Biochemist: The target is dephospho-CoA kinase from Helicobacter pylori, which catalyses the last step of coenzyme A synthesis. What site are we looking at?

Structural biologist: A mostly helical surface with some loop residues, mixing hydrophobic and charged side chains. The binder is a nanobody.

Biochemist: Here is the target sequence: MILKNAIALTGGIGTGKSTTLKILESQGYKILDADKIAHQLLQEHRLEIAQRFGSDILEKDILNRKKLGAIVFQNANELKWLEDFLHPLIRECMLKKACELEKNHQAYFLDIPLFFEVGGKKRYPVSRVVLIYAPRALQIERLLERDKLKEAEILQRLACQMDIEQKRAMSDYIIDNSSSLKDLNKQVERFLKTLL

And the starting nanobody: AVQLQASGGGFVQPGGSLRLSCAASGFTVRSSNMNWFRQAPGKEREFVSEIQGFSGRTYYADSVKGRFTISRDNSKNTVYLQMNSLRAEDTATYYCAKAGGISYLDGGYFYWGQGTQVTVSS

Here is the predicted structure of the unmutated complex.
């Protein structure tokens, strides 16, 4: 099944995807947020998840994502359990919502930060993949300046994602966020014209 | 289960060479970002080298560029670190690690293997 009007929007840390999303939203485009859906599913299934990982991950009946992360980030078997439990549910919910949006016959966006890393078009059969791009040097510069991170920590975070140039090679369209906000707006408008 | 076993360390004179191996099981090296880190006594664990999943692109710490080479053999599910022109300051325990990310938990992770000791001394 191919979602004719679905566009996957992806990027990397420090590429400015959030700014691009705000521009798209301001122009009235619908955006499905995979992380938001994942957060909702974590809360909905919190009791099953707490049975696996212990009740300490719940604070006043709310799932604490930091505590859950601390468990799965240190134990590959626990991560595999969570992925096997949650990722099929995320995909099902995303595809169900996408199928409803297809009825409008208008472009809509799937915000999937790690799109390629989770399986790409095989997992989410979108018609186009759009990358919000910045070269690695600029990713590093932005993270140094904005987040006050040390370079060693930035390199570790980049190691946890697919290289931006490989993402560029695998994407159908590039929105280049290497310069100003005015230029980003022009890049987004140029992209939107290709949807007509 | 995810397992990483580093080996190939030993005692070597300055200027010598060693080749470290990291045998992996429970995941596919080809599709994973694989890293070498090292930790000298009294110091924090530091990045040495990375090989990116799929693309095979490599990155190196400045202190080892030109002397160390990361590689992989996907048929053996193994990552290597060829260390040439070794110096006393390369003495450390060397660790291989699998890196990855989970966006909905706002984090990345490293799964560490057991380390292998490299000692460079005259």
């Amino acid at each position: 099944m191919i979602l004719k009007n679905a566009i996957a929007l992806t990027g990397g840390i420090g590429t400015g995807k959030s700014t691009t999303l705000k521009i798209l939203e301001s122009q009235g485009y619908k955006i499905l947020d995979a992380d938001k859906i994942a957060h909702q599913l974590l809360q909905e299934h919190r009791l099953e998840i707490a049975q696996r990982f212990g009740s300490d991950i719940l604070e006043k009946d709310i799932l604490n994502r930091k505590k859950l992360g601390a468990i799965v980030f240190q134990n590959a078997n626990e991560l595999k359990w969570l992925e096997d439990f949650l990722h099929p549910l995320i995909r099902e919910c995303m595809l169900k919502k996408a199928c409803e949006l297809e009825k409008n016959h208008q472009a809509y966006f799937l915000d999937i930060p790690l799109f390629f890393e989770v399986g790409g078009k095989k997992r989410y059969p979108v018609s186009r993949v759009v990358l919000i791009y910045a070269p690695r040097a600029l990713q590093i510069e932005r993270l140094l300046e904005r987040d006050k991170l040390k370079e060693a920590e930035i390199l570790q975070r980049l190691a946890c994602q697919m290289d931006i140039e490989q993402k560029r090679a695998m994407s159908d369209y590039i929105i280049d966020n290497s310069s100003s906000l005015k230029d980003l707006n022009k890049q987004v408008e140029r992209f939107l014209k290709t949807l007509l | 289960a995810v397992q990483l076993q580093a080996s190939g360390g030993g005692f070597v004179q300055p200027g010598g060479s060693l080749r470290l191996s990291c045998a992996a099981s429970g995941f596919t090296v080809r599709s994973s970002n694989m890293n070498w880190f090292r930790q000298a006594p009294g110091k924090e664990r530091e990045f040495v080298s990375e090989i990116q999943g799929f693309s095979g692109r490599t990155y190196y710490a400045d202190s080892v560029k030109g002397r160390f080479t990361i590689s992989r053999d996907n048929s053996k599910n193994t990552v290597y670190l060829q260390m040439n022109s070794l110096r006393a300051e390369d003495t450390a325990t060397y660790y291989c690690a699998k890196a990855g990310g989970i966006s909905y938990l706002d984090g990345g992770y490293f799964y560490w293997g057991q380390g292998t000791q490299v000692t460079v001394s005259s």

Structural biologist: Numbering runs sequentially along each chain, with no antibody scheme. All structures and effects on binding are computed rather than measured. The parent sequence means the best design so far.

Biochemist: True or false: Tyr109Leu, in CDR3, changes binding very little.

Structural biologist: False; predicted binding deteriorates. Tyrosine rests against the target's Phe73 and Leu79, whereas leucine meets Arg157 and Cys160. The binder's Ile102 also loses Phe73, so uncovering that hydrophobic patch probably carries the cost.

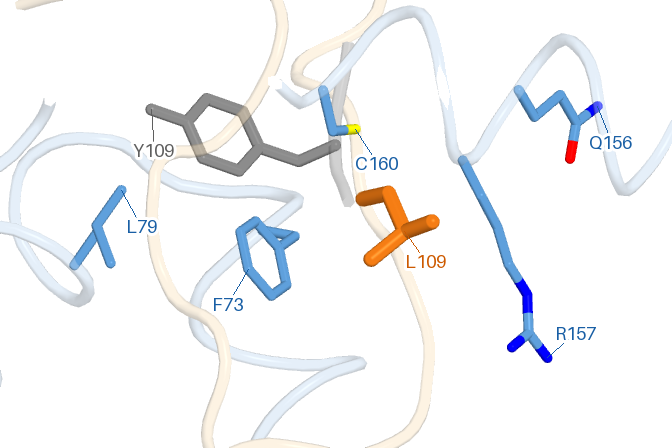
Tyr109Leu near target Phe73, Leu79, Arg157 and Cys160, with the old side chain gray, the new one orange and target residues blue. These views use one predicted model apiece and draw its polar contacts as dashes; only those that persist from model to model count as bonds in the text.

Biochemist: Does the Tyr59Gln variant, in CDR2, bind more tightly than the parent sequence?

Structural biologist: No, less tightly in the prediction. Tyrosine lies against target Arg136 and hydrogen-bonds to Asp163. Glutamine offers only a hydrogen bond to Arg136, apparently a poor exchange for the ring's surface and reach.

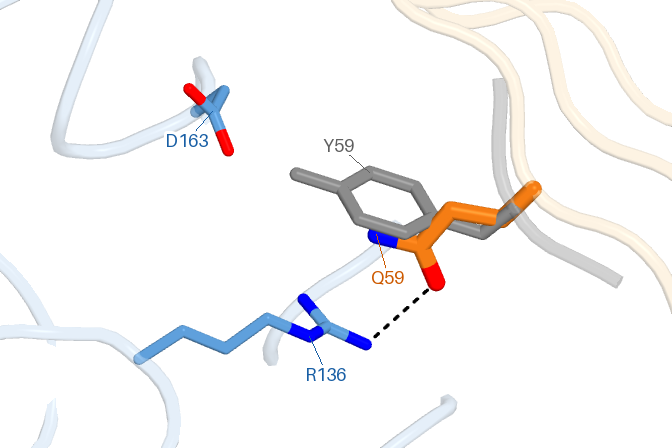
Tyr59Gln with target Arg136 and Asp163.

Biochemist: True or false: Arg57His, also in CDR2, would outperform the parent sequence.

Structural biologist: False, it is predicted to underperform badly. Arginine touches target Glu165 and forms a salt bridge with Asp163. Histidine, shorter and mostly neutral, finds no lasting contact, suggesting that this acidic patch favors a long, positive side chain.

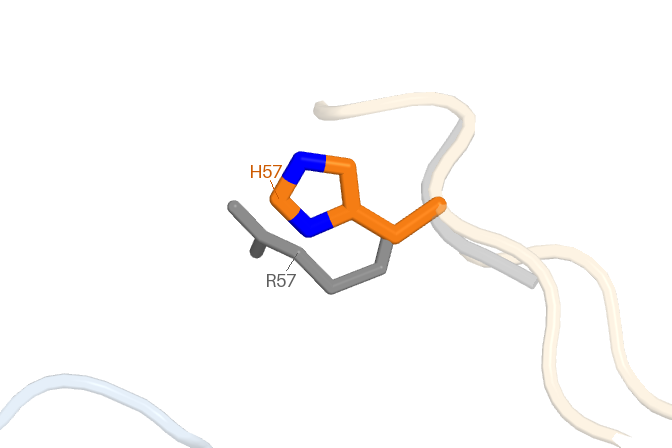
Arg57His, with the old binder laid onto the new pose and no target residue close enough to draw.

Biochemist: Do Ala99Leu and Phe110Tyr, together in CDR3, weaken the interaction?

Structural biologist: Yes, the modelled interaction is far weaker. Both original residues sit against target Ala159 and Cys160, with the phenylalanine also reaching Gln156. The variant cannot be placed reliably, so contacts offer no explanation. Crowding is plausible, but neither substitution can be blamed alone.

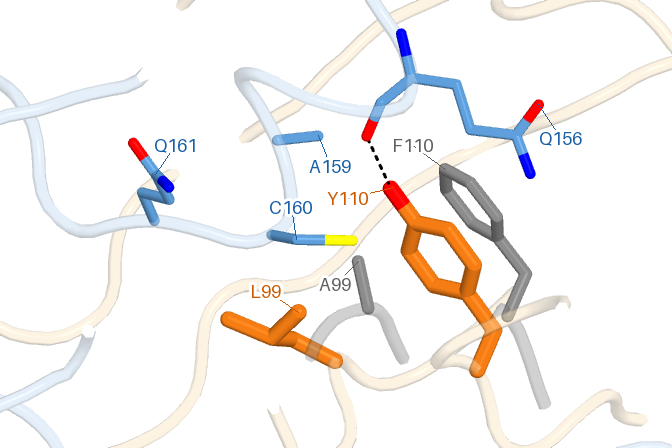
Ala99Leu and Phe110Tyr with target Gln156, Ala159, Cys160 and Gln161.

Biochemist: Does Tyr104Phe, in CDR3, impair binding?

Structural biologist: Yes, predicted binding is severely impaired. Tyrosine nestles among target Ala38, Leu86 and Ile90 and hydrogen-bonds to His87. Phenylalanine keeps those hydrophobic neighbours but loses His87 and Asp35, and some CDR2 hydrogen bonds go too. The hydroxyl probably helps anchor the pose.

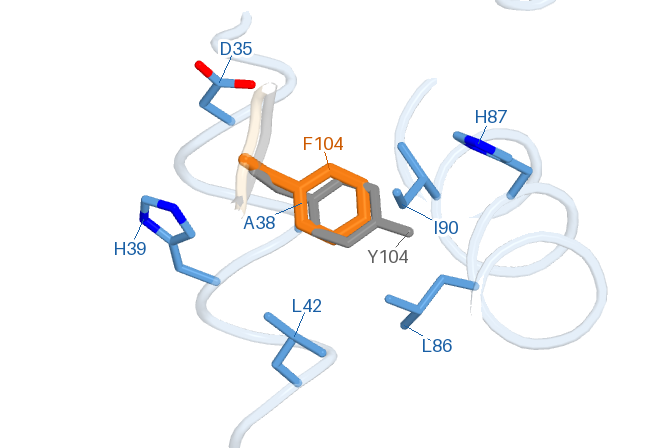
Tyr104Phe with target Asp35, Ala38, Leu86, His87 and Ile90.

Biochemist: Is Glu50Phe, in CDR2, something I'd regret ordering?

Structural biologist: Not really; expected binding is about the same. Glutamate touches target Ala159, and phenylalanine adds Leu155 and Leu158. Hydrogen bonds from the binder's Gln52 and Ser55 are lost, however, which may cancel the hydrophobic gain.

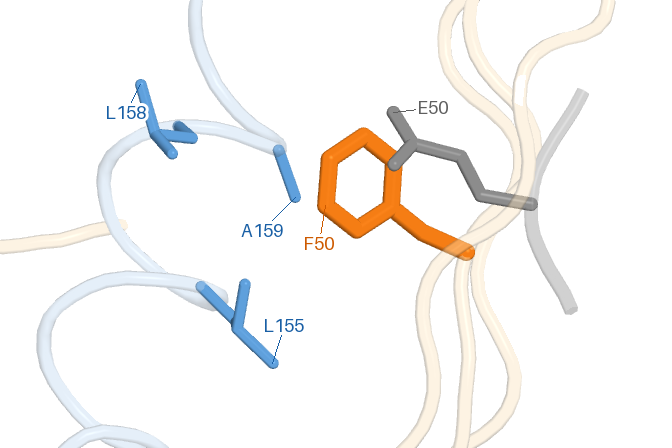
Glu50Phe with target Leu155, Leu158 and Ala159.

Biochemist: True or false: Ser55Gly in CDR2 with Gly108Pro in CDR3 changes binding very little.

Structural biologist: False; computed binding improves, and this becomes the parent sequence. Position 55 gives up its hydrogen bonds to target Gln166. Gly108 only grazes target Phe73 and Cys160, while proline settles against Gln156 and Arg157. Proline may also stiffen the loop, but this pair alone cannot assign the credit.

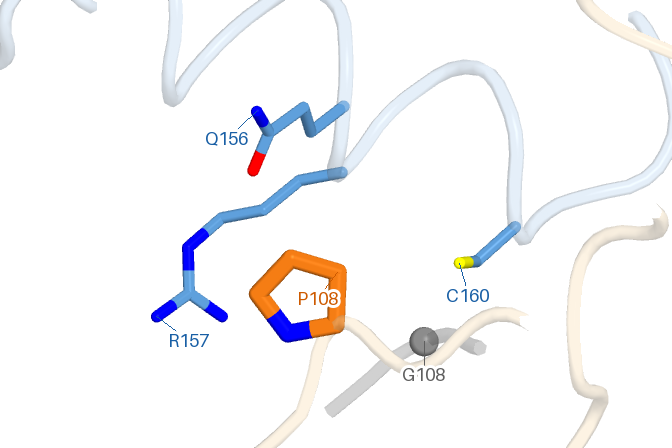
Gly108Pro with target Gln156, Arg157 and Cys160.

Biochemist: Does Glu50Gln bind more tightly than that new parent sequence?

Structural biologist: No, about as tightly, by prediction. In this parent, glutamate forms a salt bridge with target Arg136. Glutamine instead hydrogen-bonds to the backbone of target Ala159, so the charge seems dispensable.

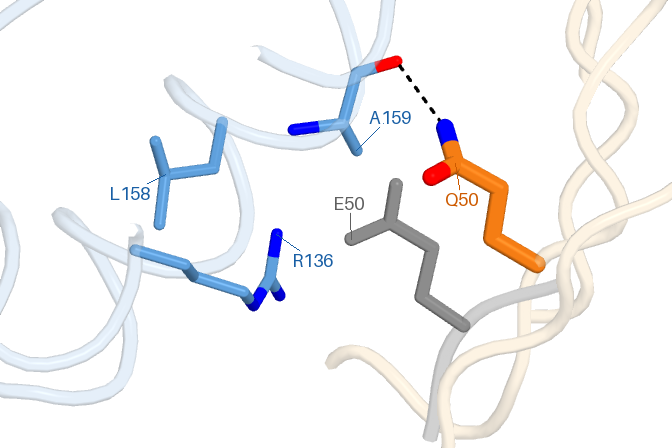
Glu50Gln with target Arg136, Leu158 and Ala159.

Biochemist: True or false: Asn35Met, in CDR1, would outperform the parent sequence.

Structural biologist: False, the two are predicted to tie. Asparagine just brushes target Ala159. Methionine meets it more fully, but the binder's Phe110 loses that same contact, so this may be merely a trade.

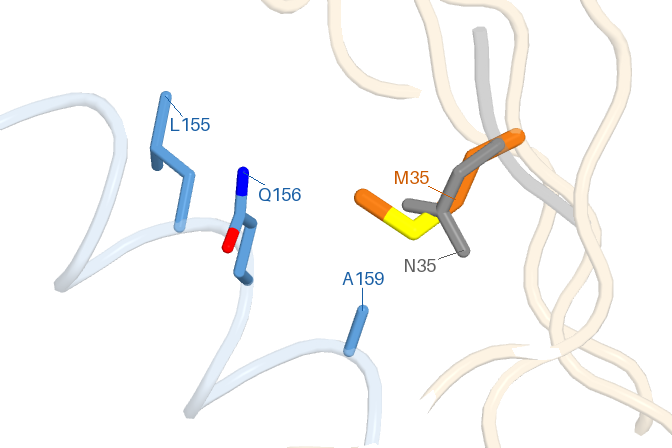
Asn35Met with target Leu155, Gln156 and Ala159.

Biochemist: Does Tyr111Val, at the end of CDR3, weaken the interaction?

Structural biologist: No, the modelled interaction tightens slightly, and valine is carried forward. Tyrosine covers target Phe73, Ala76 and Leu79; valine keeps only Phe73. The binder's Gln52 gains a hydrogen bond to the backbone of target Gln161, but the local contacts don't explain the improvement.

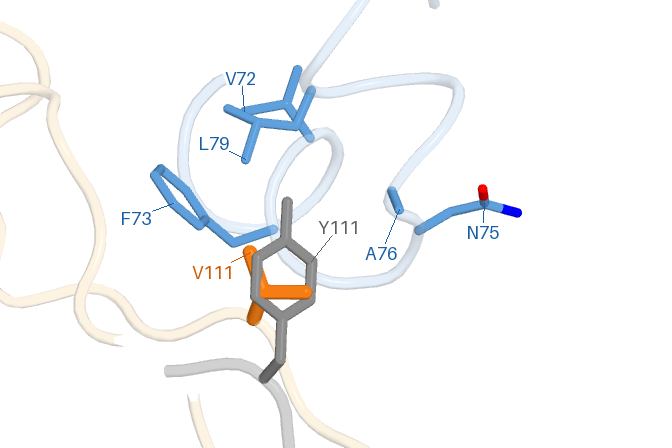
Tyr111Val with target Phe73, Ala76 and Leu79.

Biochemist: Does Ile102His, in CDR3, impair binding?

Structural biologist: Yes, predicted binding is impaired. Isoleucine leans on target Phe73 and Leu79. Histidine keeps Phe73 but swaps Leu79 for His87 and a hydrogen bond to Glu83. Meanwhile the binder's Tyr104 loses target Leu42 and Ile90, so the new polar contact may come at the expense of hydrophobic fit.

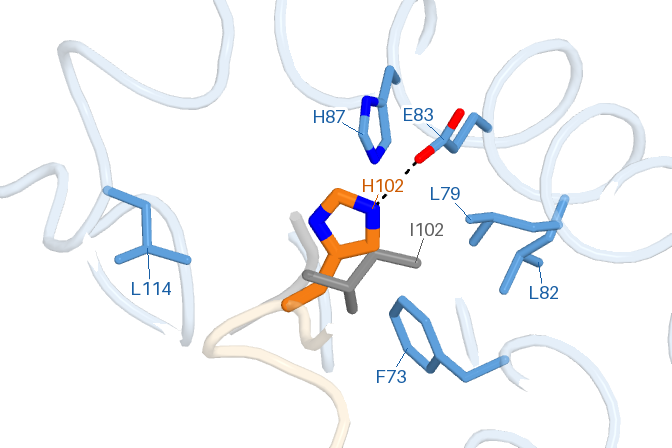
Ile102His with target Phe73, Leu79, Glu83 and His87.

Biochemist: Would I regret ordering Arg30Ser, in CDR1, with the reversion Val111Tyr?

Structural biologist: Not really; computed binding is essentially unchanged, and the parent sequence stays. Neither residue at position 30 holds onto the target. Tyrosine adds target Asn75, Ala76 and Leu79 to valine's Phe73, without evident benefit in this pairing.

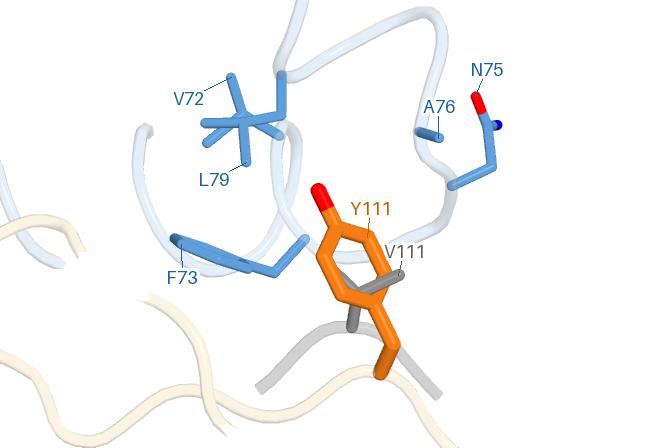
Val111Tyr with target Phe73, Asn75, Ala76 and Leu79.

Biochemist: True or false: Asn33Trp, in CDR1, changes binding very little.

Structural biologist: False; predicted binding deteriorates sharply. Asparagine hydrogen-bonds to the target backbone at Ala159 and Gln161. Tryptophan keeps the Gln161 bond and reaches Glu117 and Met162, but loses Ala159. The binder's Gln52 and Tyr59 also lose hydrogen bonds, suggesting that the bulky ring disrupts a close-fitting polar network.

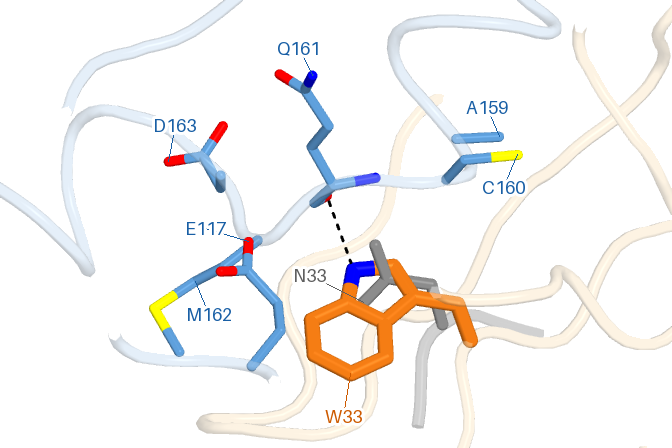
Asn33Trp with target Glu117, Ala159, Gln161 and Met162.

Biochemist: Does the Gly101Leu variant, in CDR3, bind more tightly?

Structural biologist: Yes, more tightly in the model, and it becomes the parent sequence. Glycine scarcely reaches target His87 and Leu114, whereas leucine fits against Glu117 and Cys160. It probably fills spare space, outweighing the lost contact between binder Ile102 and target Leu79.

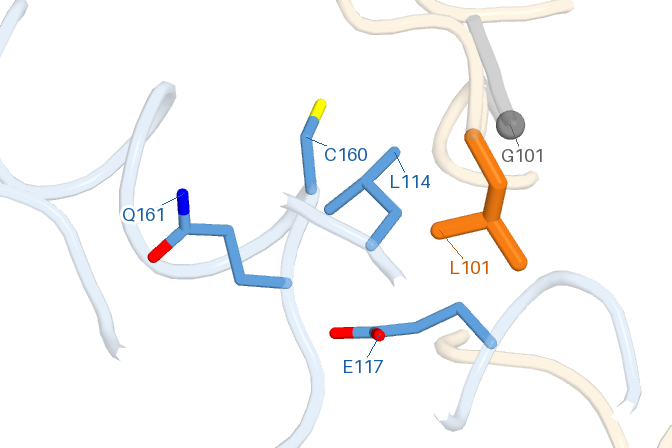
Gly101Leu with target Leu114, Glu117, Cys160 and Gln161.

Biochemist: True or false: the double reversion Pro108Gly and Val111Tyr would outperform the parent sequence.

Structural biologist: False, it is expected to underperform. Proline's contact with target Gln156 and Arg157 gives way to a backbone hydrogen bond to Gln156. Tyrosine exchanges target Phe73 for Ala76, Leu79, Lys80 and Glu83, and binder Leu101 loses target Cys160. Since position 111 matters little in earlier variants, I suspect the loss of proline, though it isn't isolated here.

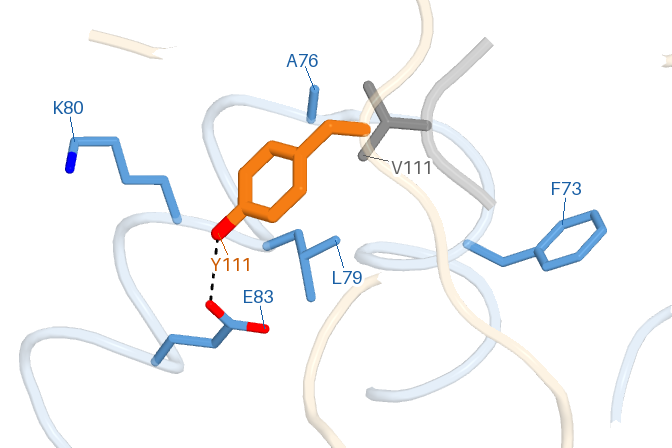
Val111Tyr with target Phe73, Ala76, Leu79, Lys80 and Glu83.

Biochemist: Does the reversion Gly55Ser weaken the interaction?

Structural biologist: No, the predicted interaction is essentially unaffected, so glycine stays. Glycine skims target Gln166, while serine hydrogen-bonds to it and to Asp163. But binder Phe54 loses its Gln166 contact and Tyr59 its Asp163 hydrogen bond. The tie suggests that proline drives the earlier paired gain.

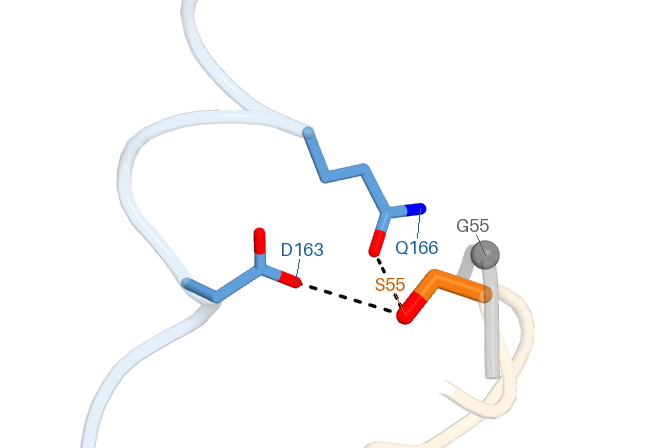
Gly55Ser with target Asp163 and Gln166.

Biochemist: Does Pro108Asn impair binding?

Structural biologist: Yes, modelled binding is greatly impaired. Asparagine touches target Gln156 and Arg157 just as proline does, so those contacts don't explain it. However, binder Gly107 loses its backbone hydrogen bond to target Arg157, and Leu101 again loses target Cys160. As with the glycine reversion, I infer that proline's constrained backbone helps position CDR3.

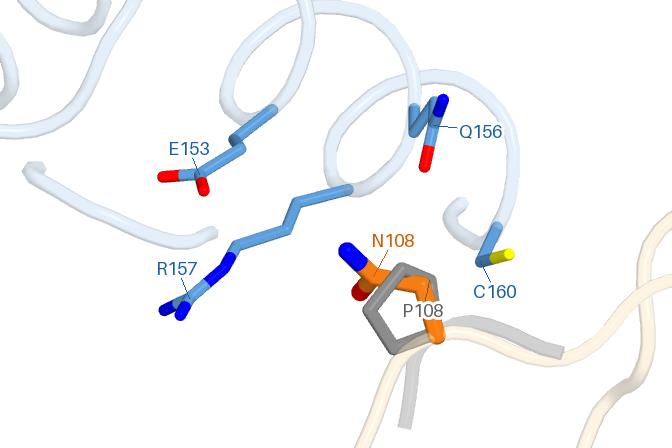
Pro108Asn with target Glu153, Gln156, Arg157 and Cys160.

Biochemist: Which design comes out best overall?

Structural biologist: The one carrying Ser55Gly, Gly101Leu, Gly108Pro and Tyr111Val. It is predicted to bind far better than the start, with a confidently modelled interface.

Its sequence is: AVQLQASGGGFVQPGGSLRLSCAASGFTVRSSNMNWFRQAPGKEREFVSEIQGFGGRTYYADSVKGRFTISRDNSKNTVYLQMNSLRAEDTATYYCAKAGLISYLDGPYFVWGQGTQVTVSS

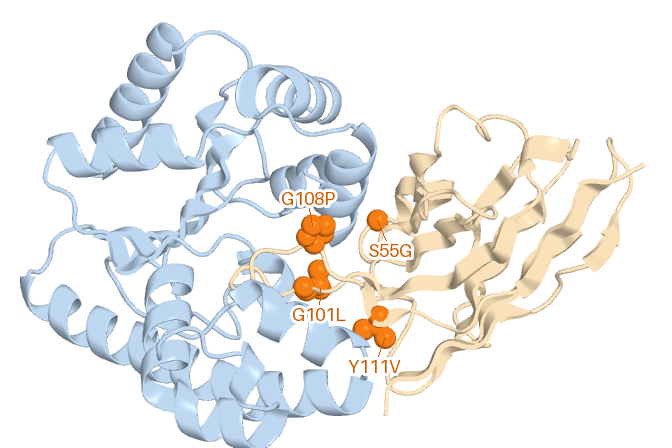
The final complex, with the target pale blue, the binder pale orange and side chains that differ from the start as orange spheres.

Biochemist: So what does this target want from a binder?

Structural biologist: The predictions favor a well-shaped, largely hydrophobic CDR3. That means proline at 108 against target Gln156 and Arg157, leucine at 101 beside target Cys160, and isoleucine at 102 and tyrosine at 109 over target Phe73. Position 104 favors tyrosine, whose hydroxyl can reach target His87.

Outside CDR3, they favor a compact asparagine at 33 for the target backbone, with arginine at 57 and tyrosine at 59 engaging target Asp163. Binder positions 35, 50, 55 and 111 tolerate the alternatives tried, with at most a slight edge for valine at 111.

They argue against a bulky ring at 33, histidine at 57 or 102, enlarging 99 and 110 together, and replacing Pro108 or the tyrosines at 59, 104 and 109. A new contact often brings no predicted gain when neighbouring residues lose theirs.